# Mutating a minibinder against a zeta toxin domain-containing protein

The target is a bacterial zeta toxin domain-containing protein.

Target sequence: MQLIIFTGLQASGKSTFYKEYFYKLHLRINLDMLKTRHRESLIFSACIESKTKCVIDNTNMSKTDRARYIQQAKTAGFSIISYYFETDLQSTLVRNNLRSGKEKIPEKGVAATLKRLEIPSLDEGFDEIYKVKILGNNEFSIQLIDIKEERNEI

Starting binder: GTEEFFEVLEQFKDAYFSAMDSGILTVDITDEIIDKYANKLVAAVAKNGLTEDDVNEVWDEVADKYEDDFANRHARETLGDLEDDVMAKVRAQ

The two are predicted to dock like this:
């Protein structure tokens, strides 16, 4: 039983990362696909009840954003793992400017999303926290940056 | 009826995209828009005797009707933040 929560700006490589590392065994929960919190909540609860591994592929910038998933999963005995996608504002703006129409957001909207960032921490209920960097060509750097309590007591 | 609730959601959509298109969309302005329309939506629930199921159906209907408008993740998640605020207040009644 494993819940993965992504944190990162729009166009930070989250969906590509899911596809590379999680698509075979983890159901993807994504608000862009589900469109409402009502639908998201129904699908997420079904994953928890069925003990299905899942990934929350949203921006999840704040502790409040992440808290909506953590308590229910923790009560059900899931491992809860954070993947924090480190992306600077300029890289994100470049990728956003390649978008068209309604999918493109103004630069102030991207900056506003970044200002909401609260870096994931173990006090939220995560067992492990990883940092992810985009290296290019669908390659990623993955670094364990925090882990809950010592596995070895001696 | 759900017509008043639906119409207030359309007003939220118009206010949000007006602020986005004008380039004034900050965290504070986004939160002000959410608070203003959350209060109007909660009032519409009480006034029209709407159930939580009625309200959830309208959330899904508006999200589907305006899916192209809410195609970017900032807009989608802002609508989700409004939904969370409204539903928390509705459940507290």
């Amino acid at each position: 039983m494993q819940l993965i929560i992504f944190t990162g700006l729009q166009a930070s490589g989250k969906s590509t990362f899911y596809k590379e590392y999680f698509y075979k065994l983890h159901l993807r929960i994504n608000l862009d696909m589900l469109k409402t919190r009502h639908r998201e909540s129904l699908i997420f609860s079904a994953c928890i009840e069925s003990k299905t591994k899942c990934v929350i592929d949203n921006t999840n910038m704040s502790k409040t954003d992440r808290a909506r998933y953590i308590q229910q999963a923790k009560t059900a005995g899931f491992s809860i793992i954070s993947y924090y996608f480190e992306t600077d504002l300029q890289s994100t703006l470049v990728r956003n400017n390649l978008r068209s129409g309604k999918e493109k957001i103004p630069e102030k909207g991207v900056a506003a999303t970044l200002k909401r960032l609260e870096i994931p921490s173990l006090d939220e209920g995560f067992d492990e926290i990883y940092k992810v960097k985009i290296l290019g060509n669908n390659e990623f750097s993955i670094q364990l940056i925090d882990i809950k309590e010592e596995r070895n007591e001696i | 009826g759900t017509e008043e609730f639906f119409e207030v959601l359309e007003q939220f959509k118009d206010a949000y995209f007006s602020a986005m298109d004008s380039g004034i969309l900050t965290v504070d302005i986004t939160d002000e828009i959410i608070d203003k329309y959350a209060n109007k939506l909660v009032a519409a629930v009480a006034k029209n005797g709407l159930t939580e199921d009625d309200v959830n159906e309208v959330w899904d209907e508006v999200a589907d009707k305006y899916e192209d408008d809410f195609a970017n993740r900032h807009a989608r998640e802002t609508l989700g933040d409004l939904e969370d605020d409204v539903m928390a207040k509705v459940r507290a009644q």

Every structure and binding effect here is computed, so treat each as a plausible guess rather than a measurement.

1. Does D60Y+N72D in the binder cost us anything in binding? Yes, much predicted binding is lost. On binder helix 3, D60 hydrogen-bonds to target T36 and H38 and forms a salt bridge with target R39, whereas tyrosine only rests against this patch. Loop mutation N72D also removes a hydrogen bond to the target's K102 backbone. Either loss could matter, and the start remains the working design.

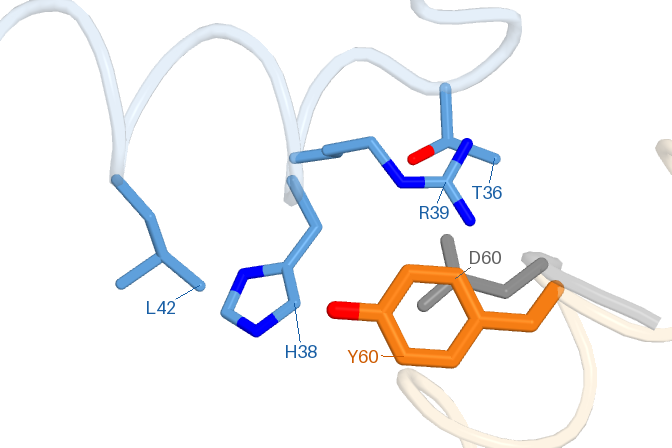
D60Y beside target T36, H38, R39 and L42, with the old side chain gray, the new one orange and target residues blue. These views use one predicted model apiece and draw its polar contacts as dashes; the discussion ignores those that don't recur across predictions.

2. Does A63D+N72H+R73G help or hurt? It hurts predicted binding. Binder D63 still touches target K35, and H72 keeps the bond to target K102. On helix 4, however, glycine gives up R73's packing and its salt bridges to target D32 and D57, and it may also loosen the helix.

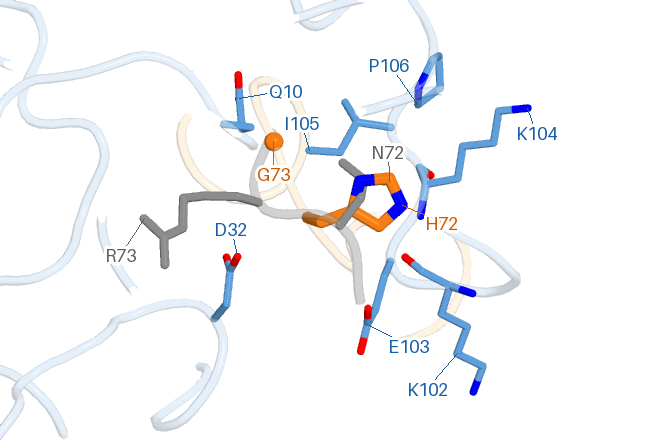
R73G and N72H near target Q10, D32, K102 and I105.

3. What does A19F+I24N+R73E do to the strength of the complex? It is predicted to strengthen it, and this becomes the working design. R73E turns a like-charge encounter with target K14 into a salt bridge, although it puts an acid near target D32. Binder F19 and N24 make little contact, so the charge reversal is the likeliest cause, though it is not tested alone.

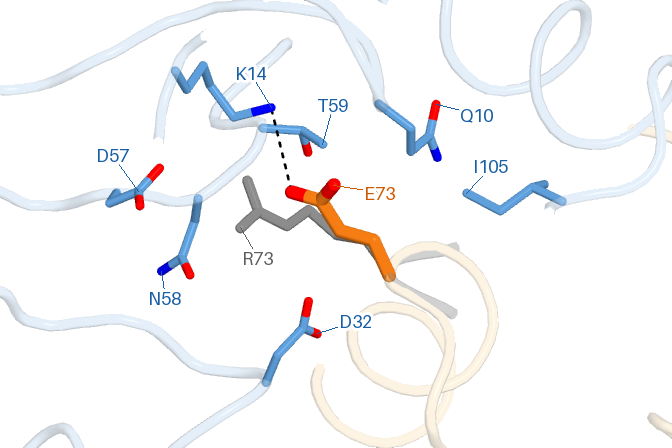
R73E among target Q10, K14, D32 and T59.

4. Does the L25D+E77N variant represent an improvement in binding? Yes, a predicted improvement, and both mutations carry forward. In the binder loop, D25 forms a salt bridge with target K108, which leucine only grazed. On helix 4, N77 hydrogen-bonds to target N58 and T59, where glutamate engaged only T59. Either change could supply the gain.

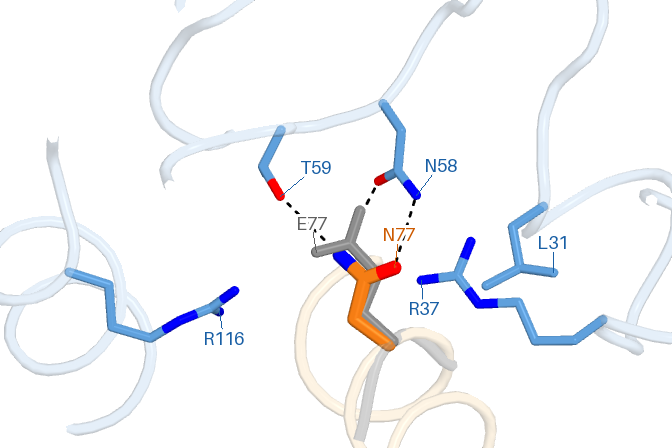
E77N beside target N58 and T59.

5. Does H74S+R76K+E83Y cost us any binding? Yes, modelled binding drops. Along binder helix 4, the small S74 loses histidine's packing on target G109, K76 gains a salt bridge to target D32 but leaves L31, and Y83 loses glutamate's hydrogen bonds to the target backbone at R37 and H38. Binder E73's bridge to target K14 also disappears.

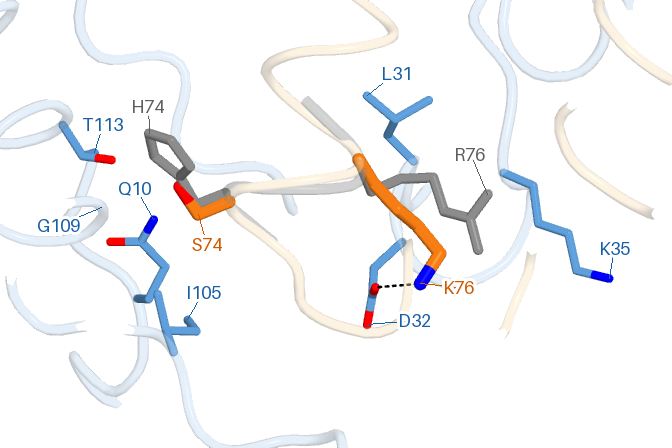
R76K and H74S near target L31, D32, K35 and G109.

6. Does D64E+E67W+N77F help or hurt? It is expected to hurt. Binder E64 preserves aspartate's salt bridges, but W67 loses the one to target K35, and F77 replaces hydrogen bonds to target N58 and T59 with packing on L31 and N58. Aromatic bulk seems a poor substitute for these polar pairings.

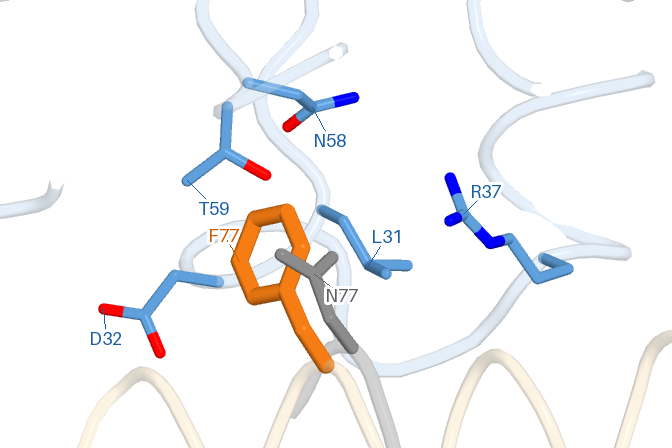
N77F near target L31, N58 and T59.

7. What does H74F+N77E do to the strength of the complex? Nothing notable is predicted, so the working design stays. Binder F74 adds target A112 to histidine's contact with G109, while E77 gives up target N58 to concentrate on T59. The effects may be small, or they may cancel.

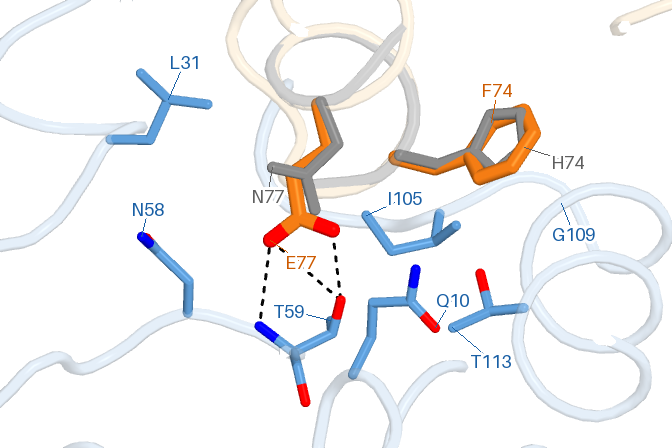
H74F and N77E near target N58, T59, I105 and G109.

8. Does the V62F+H74F+D81Y variant improve binding? Yes, computed binding improves, making this the working design. Binder F74 covers target I105, G109 and A112, a nonpolar patch suited to its ring. Where D81 hardly reached the target, Y81 hydrogen-bonds to target D65 and lies against R116. Binder F62 makes no lasting contact. Since H74F brought no net gain in design 7, its companions may matter here.

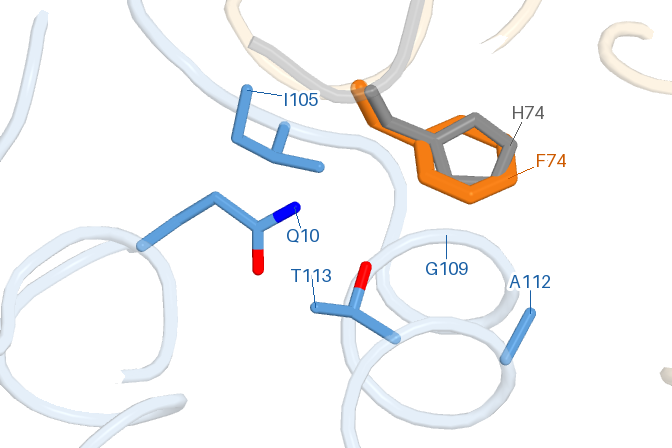
H74F beside target I105, G109 and A112.

9. Does A38S+F74D+N77D cost us anything? Yes, predicted binding falls. Binder D74 loses target A112 and puts a charge against nonpolar surface, which is probably unfavorable. D77 keeps a hydrogen bond to target T59 but not N58. S38, on binder helix 2, stays out of the interface.

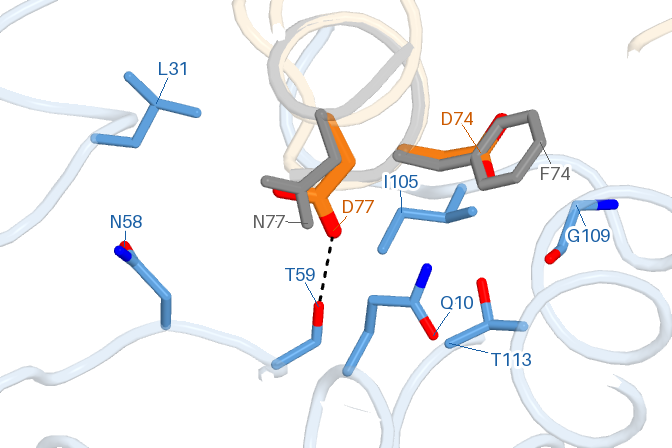
F74D and N77D near target N58, T59, I105 and G109.

10. Does D28R+N77Q+E83D help or hurt? It hurts in the prediction. Reversing the charge of binder D28 removes its salt bridge to target K115. The longer Q77 loses the hydrogen bonds to target N58 and T59, and the shorter D83 loses those to the target's R37 and H38 backbone. Side-chain length appears to matter even when the chemistry is conserved.

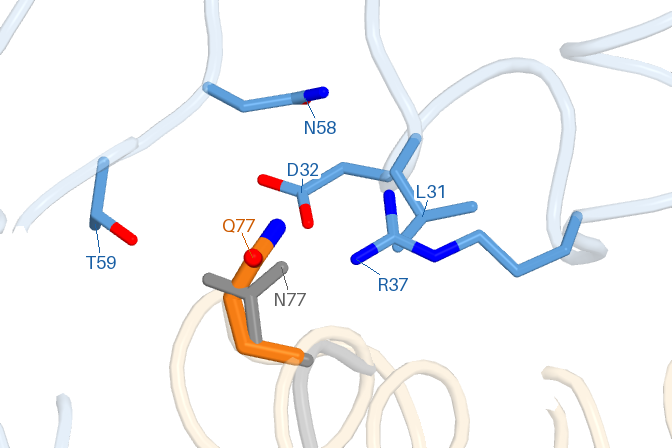
N77Q beside target N58 and T59.

11. What does K65E+N72D+N77E do to the strength of the complex? Its predicted strength hardly changes, and the working design stands. Binder position 65 has no stable target contact either way. D72 keeps target I105 and adds a backbone hydrogen bond with target K102, while E77 again trades target N58 for closer engagement of T59. This tolerance of N72D points toward D60Y as the main problem in design 1.

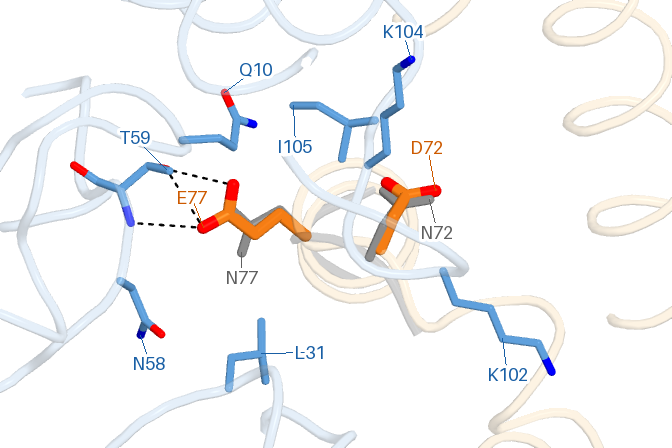
N72D and N77E near target N58, T59, K102 and I105.

12. Is the R76H+N77V+G80E variant an improvement? No, it is a large predicted regression. Binder H76 gains hydrogen bonds to the target backbone but leaves target D32, and valine cannot make N77's side-chain hydrogen bonds. E80 places an acid near target D32 where glycine left room. Binder E73 also loses its bridge to target K14, suggesting a wider disturbance along helix 4.

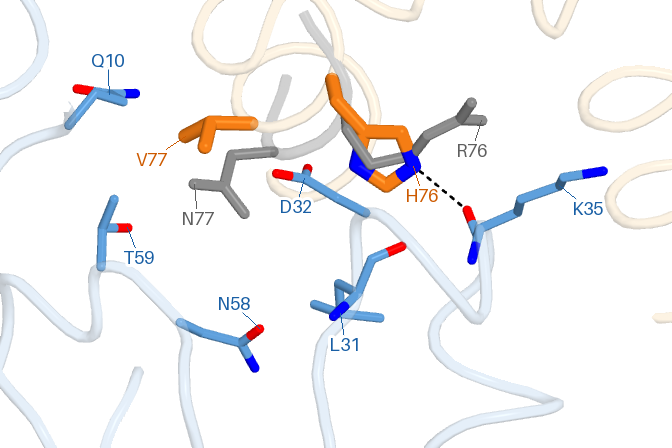
R76H and N77V near target L31, D32, K35, N58 and T59.

13. Does E67R+D68L+E73L cost us any binding? Yes, the modelled loss is large. The binder's acids at 67, 68 and 73 paired with target K35, K102 and K14, respectively. Their replacements keep some contact but none of those salt bridges, suggesting that these lysines need negative partners.

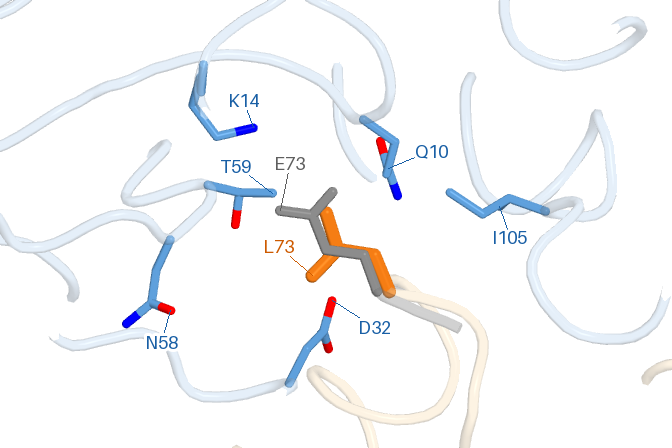
E73L among target Q10, K14, T59 and I105.

14. Does M20R+D60Y+G80D help or hurt? It hurts predicted binding badly, and the binder shifts on the target. On helix 1, R20 loses methionine's packing against target P106 and K108. Binder Y60 again forfeits the polar bonds to target T36, H38 and R39. A new salt bridge from D80 to target R37 apparently cannot compensate.

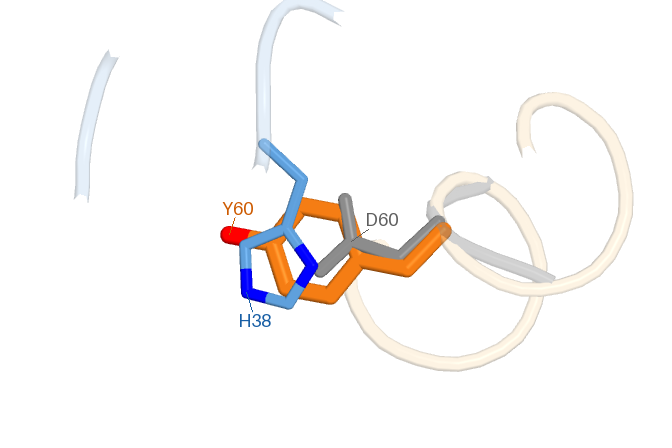
D60Y beside target H38, with the old binder laid onto the new pose.

15. What does A63N+A71E+F74K do to the strength of the complex? It is predicted to weaken it greatly. Binder N63 settles against target T36, and E71 touches target K102 as alanine did, without a salt bridge. K74 loses target A112, and binder F19 and M20 lose contact with target K108. As in design 9, a charge on the nonpolar patch may be to blame.

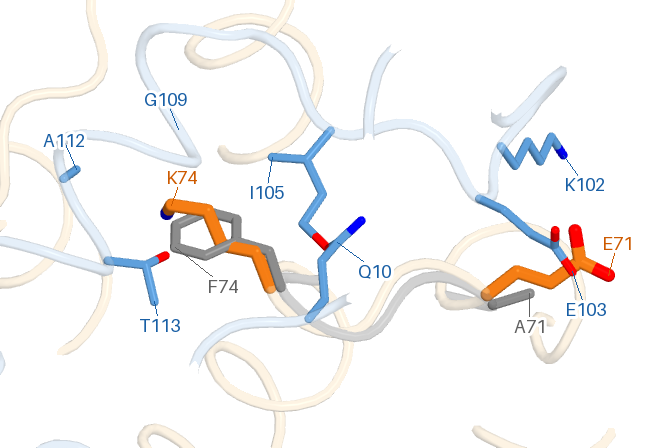
F74K and A71E near target K102, I105, G109 and A112.

The best design overall is design 8, which carries A19F+I24N+L25D+V62F+R73E+H74F+E77N+D81Y. It is predicted to bind far better than the start, with a confidently modelled interface.

Final binder: GTEEFFEVLEQFKDAYFSFMDSGNDTVDITDEIIDKYANKLVAAVAKNGLTEDDVNEVWDEFADKYEDDFANEFARNTLGYLEDDVMAKVRAQ

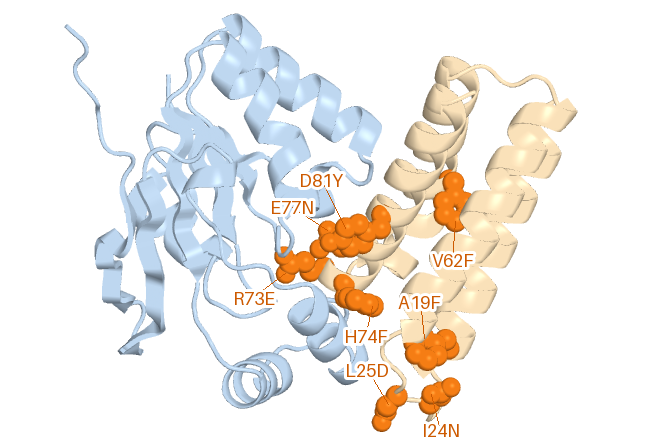
The final complex, with the target pale blue, the binder pale orange and side chains that differ from the start as orange spheres.

The predictions favor a binder that meets this target's basic residues with acids. Binder D60, D64, E67 and D68 engage target R39, K35 and K102, while binder E73 pairs with target K14 and binder D28 with target K115. Binder E83 reaches the target's R37 and H38 backbone, and D84 pairs with target R37 and R68.

They also favor nonpolar packing by binder M20, V27 and F74 along the target stretch from I105 to A112. Binder position 77 suits asparagine or glutamate hydrogen-bonded to target T59, and the best design keeps R76 against target L31, D32 and K35, with Y81 reaching target D65 and R116.

The predictions argue against tyrosine at binder position 60, a charge at 74, nonpolar residues at 77, acids in place of G80, and removal of the acids that face target lysines. Because the mutations come in groups, each of these preferences remains an inference.